The starting design is an antibody Fv directed against a DUF1488 domain-containing protein from Oxalobacteraceae.

Target sequence: MNQQISPTLTDSGVLFTVTVDSLRHQCLIQKDALMQLTGSQPGNADLDEMTVFRSFEGKISGVARRLVAAGVQGGPLVLTRNTFAAPPVAS

Starting design: VH: EVQLVESGPSLVKPSQTLSLTCSVTGDSITSNFWNWIRKFPGNKLEFMGYIALRGSTFYKPSLKSRISITRDTSKNQYFLQLNSVTAEDTATYYCARGRLSSTGLPLGMGYWGQGTSVTVSS VL: DIQMTQTTSSLSASLGDGITISCRASQDILNFLNWYQQKPDGTVKLLIYYASYLQSGVPSRFSGSGSGTDYSLTISNLEQEDIATYFCQQSVPDDETFGGGTKLEIK

In silico complex, binder last:
């Protein structure tokens, strides 16, 4: 009951959970989003998706919680490269 | 057009609960994110927490055991309660509106109240 | 939590000058960095969001730059109304923190 699903590597990225208002929400961060966070270059490092996720886990989880609080739904909630893209020009 | 106004007591005794109100006009508190921030003597700012458009809350971890943020959507108001205050809670308290990007990311706090000064003293 | 450092606590400059205020984060904040102006009367305004985007209604002589852990606010062609304290703030959800502020005086 108090089990949190551990982050899991999949073909689509890393599955993880966040808790908002005592409810767990399944999330997926895509490979492209993880690579964007690091600015990784091909051929320079043996960086894997799980290592990137753990390095940014607090920030990734914070963004996911904020999206859930804003009412964004998903089964799972998907974080893409656009999730971390620059916002549009100010209105 | 969007305006936020803080109200509440200016003096609170140690160990009591500080209760503040933010009255909002020009926007609905059922949209966007509604924050509480305080400024200590010496000009240090601290984010305290928020209540989001659907009523979900976030509290700064160091305050989590003593803070509560609630709202009354019929009055378009949201509230701060801070329990068990000490002199270290003496500060100017601000409410502020945060907006999200089209992808749901925070864009900063574009509207702030004028602030209300609170002293915690015997 | 993520610590934000503004190493310069005060600056003095002349009308018409340009200045740069620095802000350093203790870890990568992914451009979730805002700049605020607090006037002597206590009024707070958002100037820059997401490191470099100018808030609506803010004069174009304000600009922001930086990435990763190092960020800057530049004010060109200083005016009397720019007398204020400037704060950076990281807004990485949900552990938001402010820098210590930089007070600007016009001599």
């Amino acid at each position: 009951m108090n089990q949190q699903i551990s982050p899991t590597l999949t073909d689509s990225g890393v599955l993880f959970t966040v808790t908002v208002d005592s409810l767990r929400h399944q999330c997926l961060i895509q490979k492209d989003a993880l690579m964007q966070l690091t600015g990784s270059q091909p051929g320079n490092a043996d960086l894997d998706e799980m290592t990137v996720f753990r390095s940014f886990e607090g920030k990734i989880s914070g963004v996911a919680r904020r999206l859930v609080a804003a009412g964004v739904q998903g089964g799972p909630l998907v974080l893409t490269r656009n999730t971390f893209a620059a916002p549009p020009v100010a209105s | 057009e969007v305006q936020l106004v803080e109200s509440g007591p200016s003096l609170v005794k140690p160990s009591q609960t500080l209760s503040l109100t933010c009255s909002v006009t020009g926007d609905s508190i059922t949209s966007n994110f509604w924050n509480w921030i305080r400024k200590f003597p010496g000009n240090k700012l601290e984010f305290m927490g928020y209540i989001a458009l659907r009523g979900s809350t976030f509290y700064k971890p160091s305050l989590k055991s003593r803070i509560s943020i609630t709202r009354d959507t019929s009055k378009n108001q949201y509230f701060l309660q801070l329990n068990s205050v000490t002199a270290e809670d003496t500060a100017t308290y601000y409410c502020a509106r945060g907006r999200l990007s089209s992808t749901g990311l925070p864009l900063g706090m574009g509207y702030w109240g004028q602030g209300t000064s609170v002293t915690v003293s015997s | 939590d993520i610590q934000m450092t503004q190493t310069t606590s005060s600056l003095s400059a002349s009308l018409g000058d340009g200045i740069t205020i620095s802000c350093r984060a203790s870890q990568d904040i992914l451009n979730f960095l805002n700049w605020y102006q607090q006037k002597p009367d206590g009024t707070v305004k958002l100037l820059i969001y997401y490191a470099s985007y100018l808030q609506s209604g803010v004069p174009s002589r304000f600009s922001g730059s930086g990435s990763g852990t190092d960020y800057s606010l530049t004010i060109s062609n200083l005016e009397q109304e720019d007398i204020a304290t400037y704060f950076c703030q990281q807004s990485v959800p949900d552990d938001e923190t402010f820098g210590g502020g930089t007070k600007l005086e016009i001599k």

All structures and binding effects described here are model predictions, and experiments might show otherwise. Numbering is sequential along each chain rather than by an antibody scheme. Binder residues are labelled heavy or light, and all others belong to the target.

The Fv straddles the target helix running through Lys59, Arg65, Arg66, Ala69 and Ala70. Heavy Phe33 and CDR-H2 cover the alanine end, while light Asp94 and light Glu96 form salt bridges in the arginine-bearing middle. CDR-L1 lies around Lys59, and CDR-L2 and CDR-H3 meet the C-terminal tail around Pro87. Each trial modifies the best design so far, called the reference, and is compared with it.

## Trial 1: Tyrosines in CDR-H2 and CDR-L2

On this prediction, heavy Tyr50→Phe / light Tyr53→Arg would leave binding about the same. Without its hydroxyl, heavy residue 50 loses its hydrogen bond to Arg66 and only grazes it. Light Arg53 exchanges the ring's contact with Ala86 and Pro87 for a hydrogen bond to the Pro87 backbone and contact with Val89. The replacements may each be neutral or may offset one another, and neither is kept.

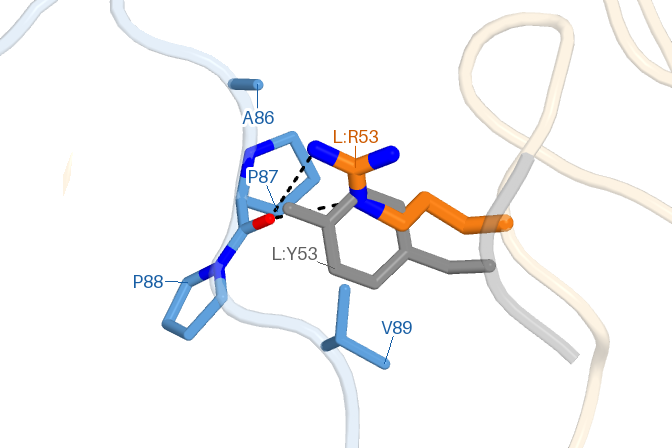
Light Tyr53→Arg, with the old side chain gray, the new one orange, and target Ala86, Pro87, Pro88 and Val89 blue. Each close-up shows one of several predicted models, with close polar atoms joined by dashes; the text goes by what most predictions agree on, which may be fewer bonds.

## Trial 2: A methionine in CDR-H3

From what the model says, heavy Met109→Leu likely has no appreciable effect on binding. Neither side chain makes lasting contact with the target, and exchanging similarly sized hydrophobic groups presumably leaves the loop undisturbed. The reference is unchanged.

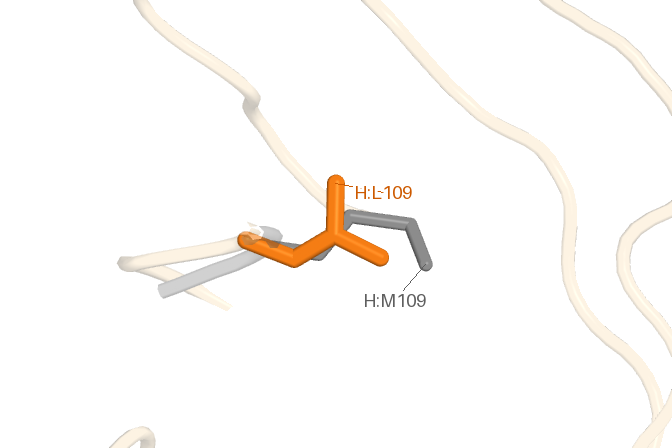
Heavy Met109→Leu, with no target residue near enough to be drawn.

## Trial 3: A serine in CDR-L2

The light Ser56→Thr variant is predicted to be about as able to bind the target as the reference. Neither residue engages the target consistently. Elsewhere, heavy Thr103 gains contact with Asn82 and heavy Leu105 with Ala86, without evident benefit. Serine is retained.

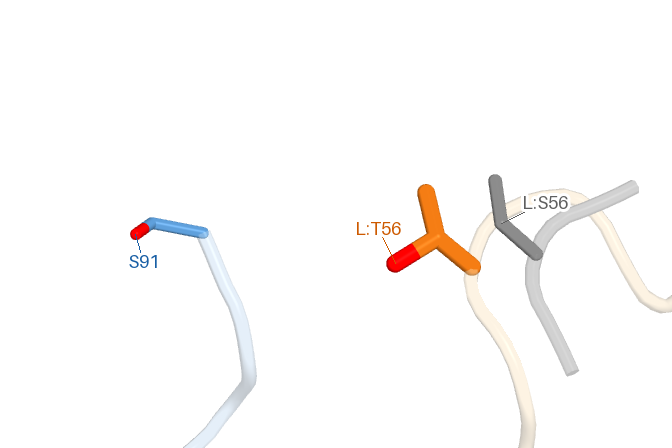
Light Ser56→Thr with target Ser91.

## Trial 4: Proline and aspartate in CDR-L3

Carrying light Pro93→Val / light Asp94→Thr, the Fv is expected to be a much weaker binder than the reference. Light Pro93 normally rests against Gly62, Val63 and Arg66, and light Asp94 pairs with Arg65 and Arg66. The variant cannot be placed reliably on the target and is dropped. Lost charge pairing is a plausible cause, but this trial cannot separate it from the loss of proline.

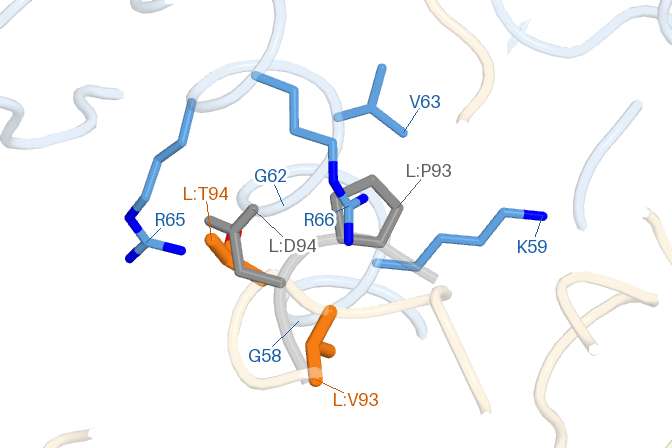
Light Pro93→Val / light Asp94→Thr with target Lys59, Gly62, Val63, Arg65 and Arg66.

## Trial 5: A framework tyrosine

If light Tyr49→Phe is made, predicted binding is comparable. The tyrosine touches Pro87 and Ala90 and hydrogen-bonds to the Ala90 backbone, whereas phenylalanine only brushes Pro87. This hold on the end of the tail therefore appears to contribute little. The reference stands.

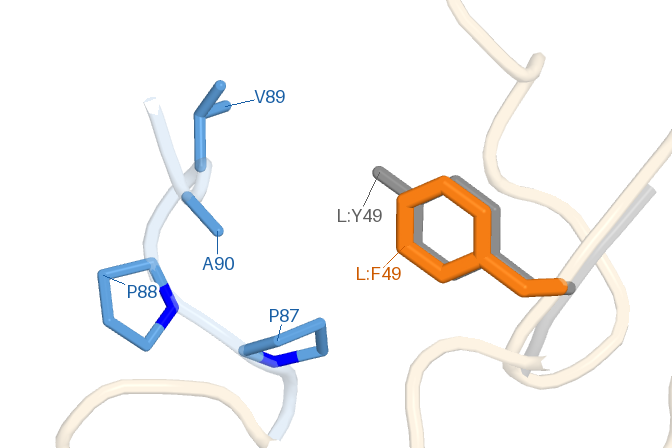
Light Tyr49→Phe with target Pro87, Pro88, Val89 and Ala90.

## Trial 6: CDR-H2 and CDR-H3 together

On this prediction, heavy Ser56→Lys / heavy Arg99→Phe would make binding much weaker. In the reference, heavy Ser56 hydrogen-bonds to Asp21 and lies against Ala69, while heavy Arg99 scarcely reaches target Ser91. No dependable binding mode emerges for the variant, which is set aside. Lysine may be too long despite its charge complementing Asp21, or phenylalanine may disturb CDR-H3.

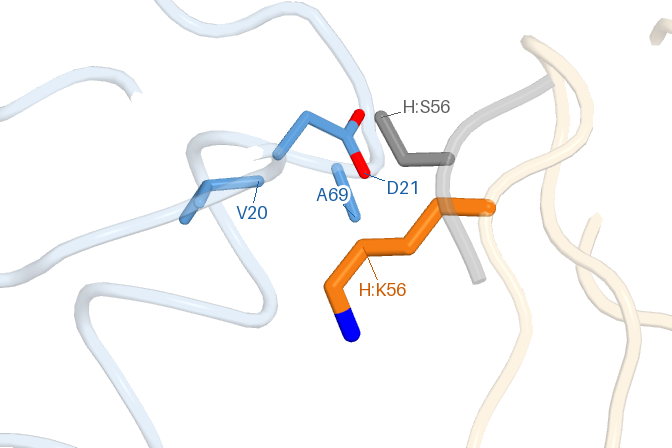
Heavy Ser56→Lys with target Val20, Asp21 and Ala69.

## Trial 7: A leucine in CDR-H2

From what the model says, heavy Leu53→Tyr likely diminishes binding. The ring keeps the leucine's contact with Ala70 and adds Ala69, and the heavy Thr57 backbone gains a hydrogen bond to Asp21. However, heavy Ala52 loses Ala69 and heavy Arg54 loses Gly71, suggesting that the larger side chain displaces its neighbours. Leucine stays.

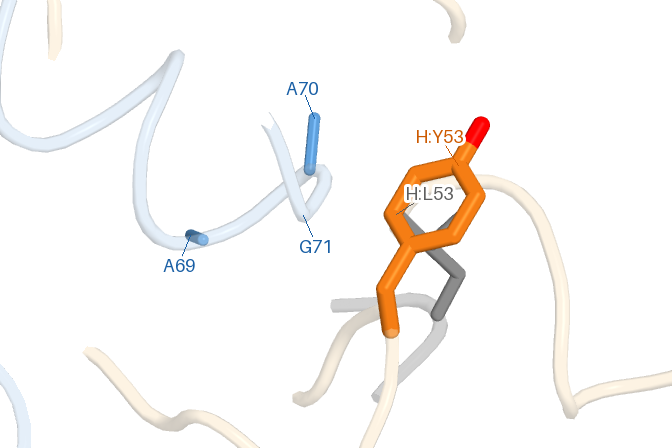
Heavy Leu53→Tyr with target Ala69, Ala70 and Gly71.

## Trial 8: A phenylalanine in CDR-H1

The heavy Phe33→Leu variant is predicted to be far less able to bind the target. Phenylalanine spans Arg66, Ala69 and Ala70, but with leucine the arrangement of the complex becomes uncertain. A broad, flat ring probably covers the alanines and the arginine's aliphatic stem better than a branched side chain can. The replacement is discarded.

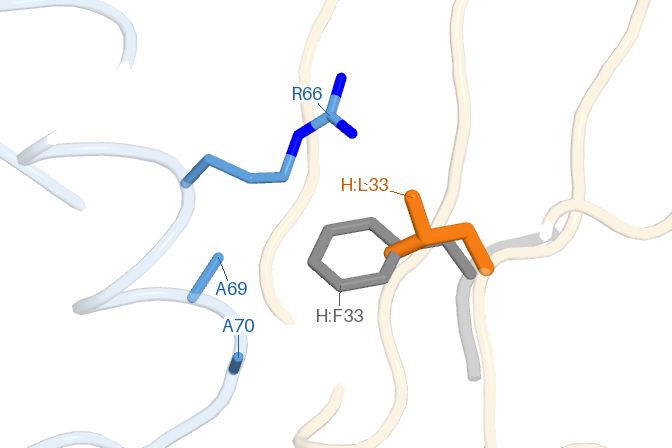
Heavy Phe33→Leu, overlaid on the reference pose, with target Arg66, Ala69 and Ala70.

## Trial 9: CDR-H2 and CDR-L2 together

Carrying heavy Arg54→Asn / light Tyr53→Leu, the Fv is expected to bind much as the reference does. Heavy Arg54 touches Gly71, whereas asparagine lies against Ala69 and hydrogen-bonds to the backbone of Val68 and Ala69. Light Leu53 keeps Pro87 but loses Ala86, and the bond from heavy Ser56 to Asp21 disappears. Gains and losses may balance, and the pair is not adopted.

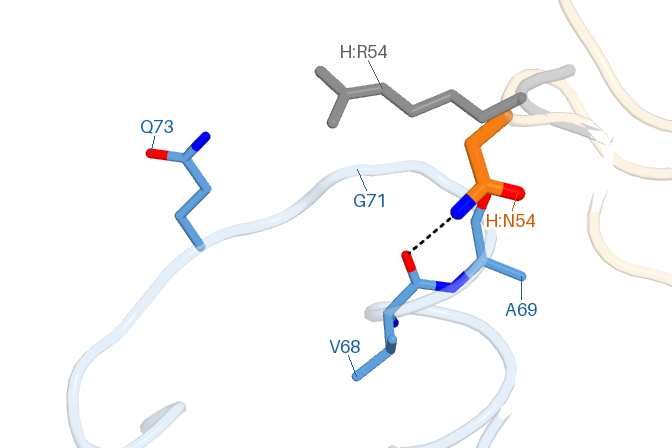
Heavy Arg54→Asn with target Val68, Ala69, Gly71 and Gln73.

## Trial 10: An alanine in CDR-H2

If heavy Ala52→Val is made, predicted binding is poorer. Valine still meets Ala69, and heavy Phe58 now reaches it too, but heavy Phe33 loses contact with that residue. The added bulk may wedge the target away from the CDR-H1 ring. Alanine is retained.

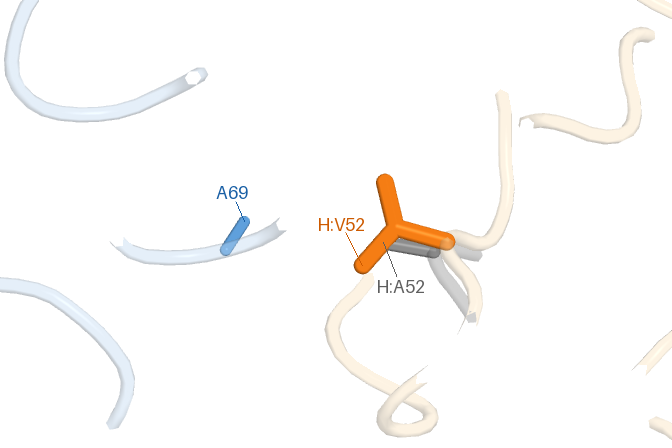
Heavy Ala52→Val with target Ala69.

## Trial 11: An arginine in CDR-H2

On this prediction, heavy Arg54→Ser would make binding stronger. The arginine's contact with Gly71 gives way to a hydrogen bond to the Ala69 backbone. Meanwhile, heavy Thr103 gains Asn82 and heavy Leu105 releases Thr83. Backbone carbonyls at the end of a helix often lack partners, and a short donor may serve one better than a long, flexible arginine. This variant becomes the reference.

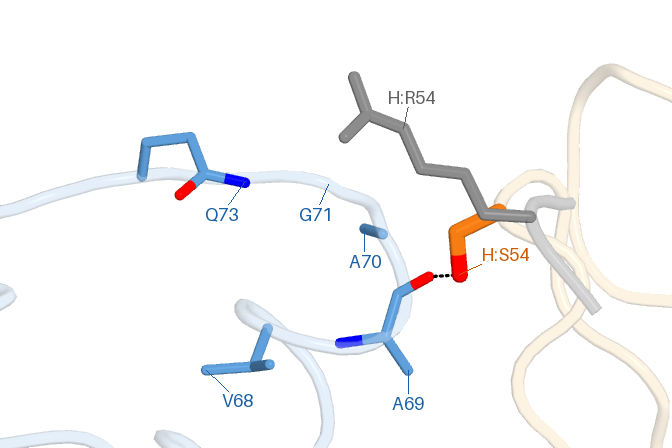
Heavy Arg54→Ser with target Val68, Ala69, Ala70, Gly71 and Gln73.

## Trial 12: Heavy position 54 again

From what the model says, heavy Ser54→Asp likely diminishes binding greatly. Serine bonds to the Ala69 backbone, while the aspartate variant has no well-defined placement. A carboxylate cannot donate a hydrogen bond and may also be repelled by nearby Asp21. That interpretation fits the earlier tolerance of asparagine, a neutral donor of similar size. Serine stays.

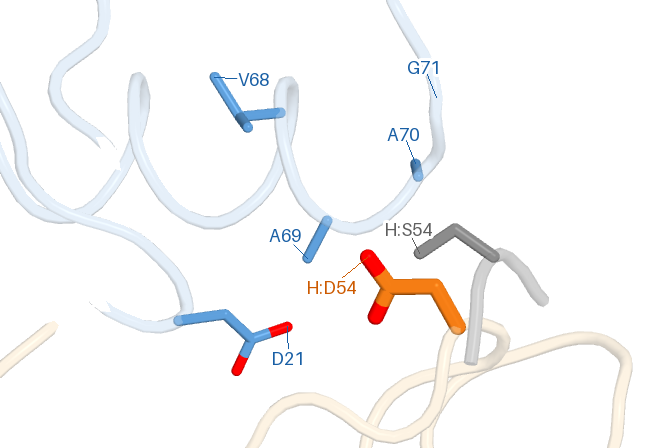
Heavy Ser54→Asp with target Asp21, Val68, Ala69, Ala70 and Gly71.

## Trial 13: Heavy position 33 again

The heavy Phe33→Val variant is predicted to be much less able to bind the target. The ring that covers Arg66, Ala69 and Ala70 is removed, and the Fv again cannot be positioned with confidence. Together with the leucine result, this suggests that hydrophobicity alone is insufficient here. Phenylalanine is retained.

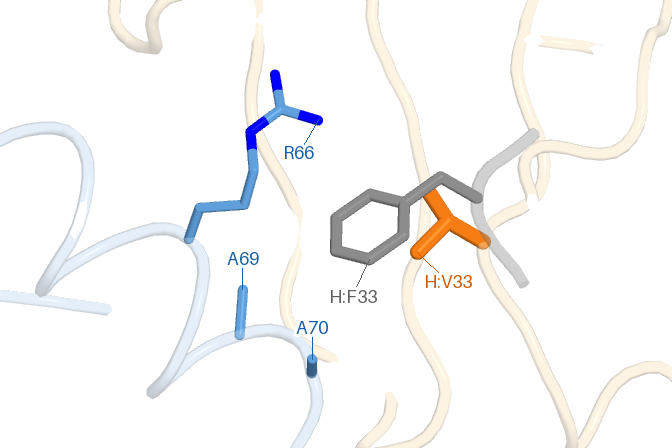
Heavy Phe33→Val with target Arg66, Ala69 and Ala70.

## Trial 14: Heavy position 56 alone

Carrying heavy Ser56→Asp, the Fv is expected to be a far weaker binder than the reference. Aspartate keeps contact with Ala69 and adds Val20, but places a negative charge beside Asp21, the serine's former hydrogen-bond partner. Repulsion is the likely cause, since that bond also disappears in trial 9 without a net penalty. The reference is unchanged.

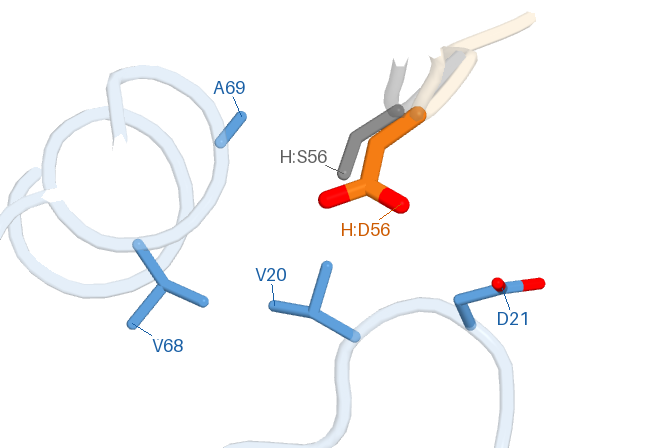
Heavy Ser56→Asp with target Val20, Asp21, Val68 and Ala69.

## Trial 15: Light position 93 alone

If light Pro93→Leu is made, predicted binding is better. Proline sits against Gly62, Val63 and Arg66, whereas leucine contacts Lys59 and hydrogen-bonds to Arg66 through its own backbone. Light Gln27, light Phe32 and light Tyr50 gain interactions with Lys59, Phe84 and Ala85, respectively. Releasing the proline constraint may let the light chain settle more closely. The replacement joins heavy Ser54 in the reference.

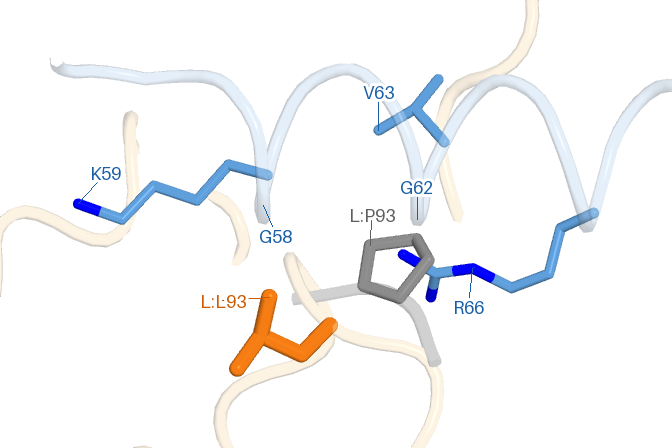
Light Pro93→Leu with target Gly58, Lys59, Gly62, Val63 and Arg66.

## Trial 16: Light position 94 alone

On this prediction, light Asp94→Ser would make binding much weaker. Serine cannot reproduce the aspartate's salt bridge to Arg65, and no reliable complex is obtained. This single replacement points to a need for negative charge, which could also explain the result with threonine in trial 4. It is not kept.

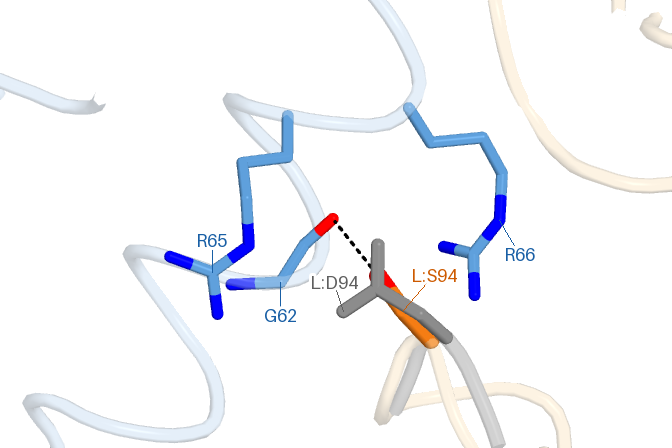
Light Asp94→Ser with target Gly62, Arg65 and Arg66.

## Trial 17: Valine and aspartate in CDR-L3

From what the model says, light Val92→Ile / light Asp94→Glu likely enhances binding. Isoleucine preserves the valine's contact with Lys59 and its backbone hydrogen bond to Arg66. Glutamate maintains the Arg65 salt bridge and also lies along Gly62 and Arg66, although heavy Tyr50 no longer rests against Arg66, nor light Leu30 against Lys59. The longer acid may fit the helix better, but neither replacement is tested alone. Both enter the reference.

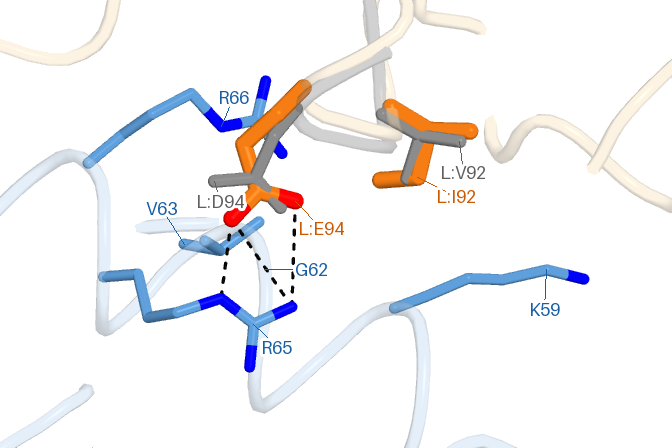
Light Val92→Ile / light Asp94→Glu with target Lys59, Gly62, Val63, Arg65 and Arg66.

## Trial 18: CDR-H2 and CDR-L3 together

The heavy Leu53→Gln / light Ser91→Thr variant is predicted to be less able to bind the target. Glutamine stays against Ala70 and adds a hydrogen bond to its backbone, and threonine keeps the serine's backbone bond to Arg66. However, light Ile92 loses its bond to Arg66, light Glu94 leaves Gly62, and heavy Leu105 leaves Val63. Either a shift in CDR-L3 or the loss of hydrophobic leucine could be responsible. The reference stands.

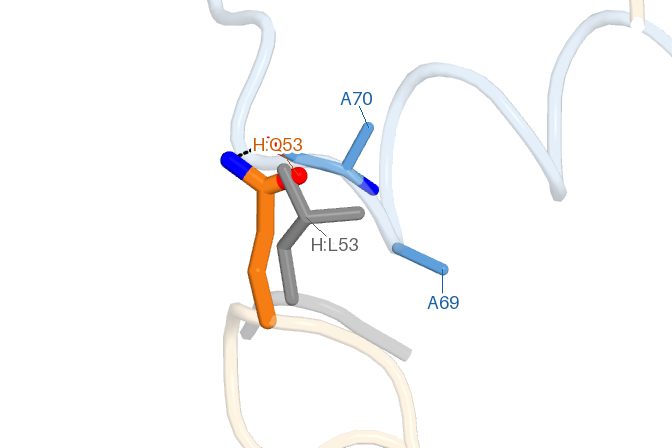
Heavy Leu53→Gln with target Ala69 and Ala70.

## The resulting design and the target's preferences

The best design carries heavy Arg54→Ser / light Val92→Ile / light Pro93→Leu / light Asp94→Glu. It is predicted to bind far better than the starting design, and its interface is modelled with confidence.

Final design: VH: EVQLVESGPSLVKPSQTLSLTCSVTGDSITSNFWNWIRKFPGNKLEFMGYIALSGSTFYKPSLKSRISITRDTSKNQYFLQLNSVTAEDTATYYCARGRLSSTGLPLGMGYWGQGTSVTVSS VL: DIQMTQTTSSLSASLGDGITISCRASQDILNFLNWYQQKPDGTVKLLIYYASYLQSGVPSRFSGSGSGTDYSLTISNLEQEDIATYFCQQSILEDETFGGGTKLEIK

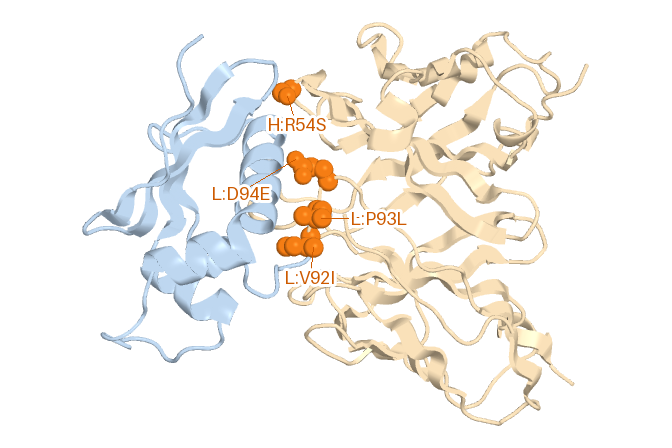
The whole final complex, with the target pale blue, the binder pale orange, and side chains that differ from the start shown as orange spheres.

The predictions favor a close fit along the helix from Lys59 to Ala70. Opposite Arg65, they favor an acid at light 94, best seen as glutamate alongside light Ile92. That isoleucine and light Leu93 present aliphatic surfaces to Lys59, while the CDR-L3 backbone hydrogen-bonds to Arg66. At the alanine end, the preferred set is an aromatic ring at heavy 33, a small alanine at heavy 52, leucine at heavy 53, and short, neutral hydrogen-bond donors at heavy 54 and heavy 56.

Light positions 49 and 53, which face the tail, appear more tolerant, and conservative replacements away from the interface bring no predicted gain. The changes the predictions advise against are removing the charge at light 94, exchanging the ring at heavy 33 for a smaller aliphatic group, adding bulk at heavy 52 or heavy 53, and placing an acid near target Asp21 at heavy 54 or heavy 56.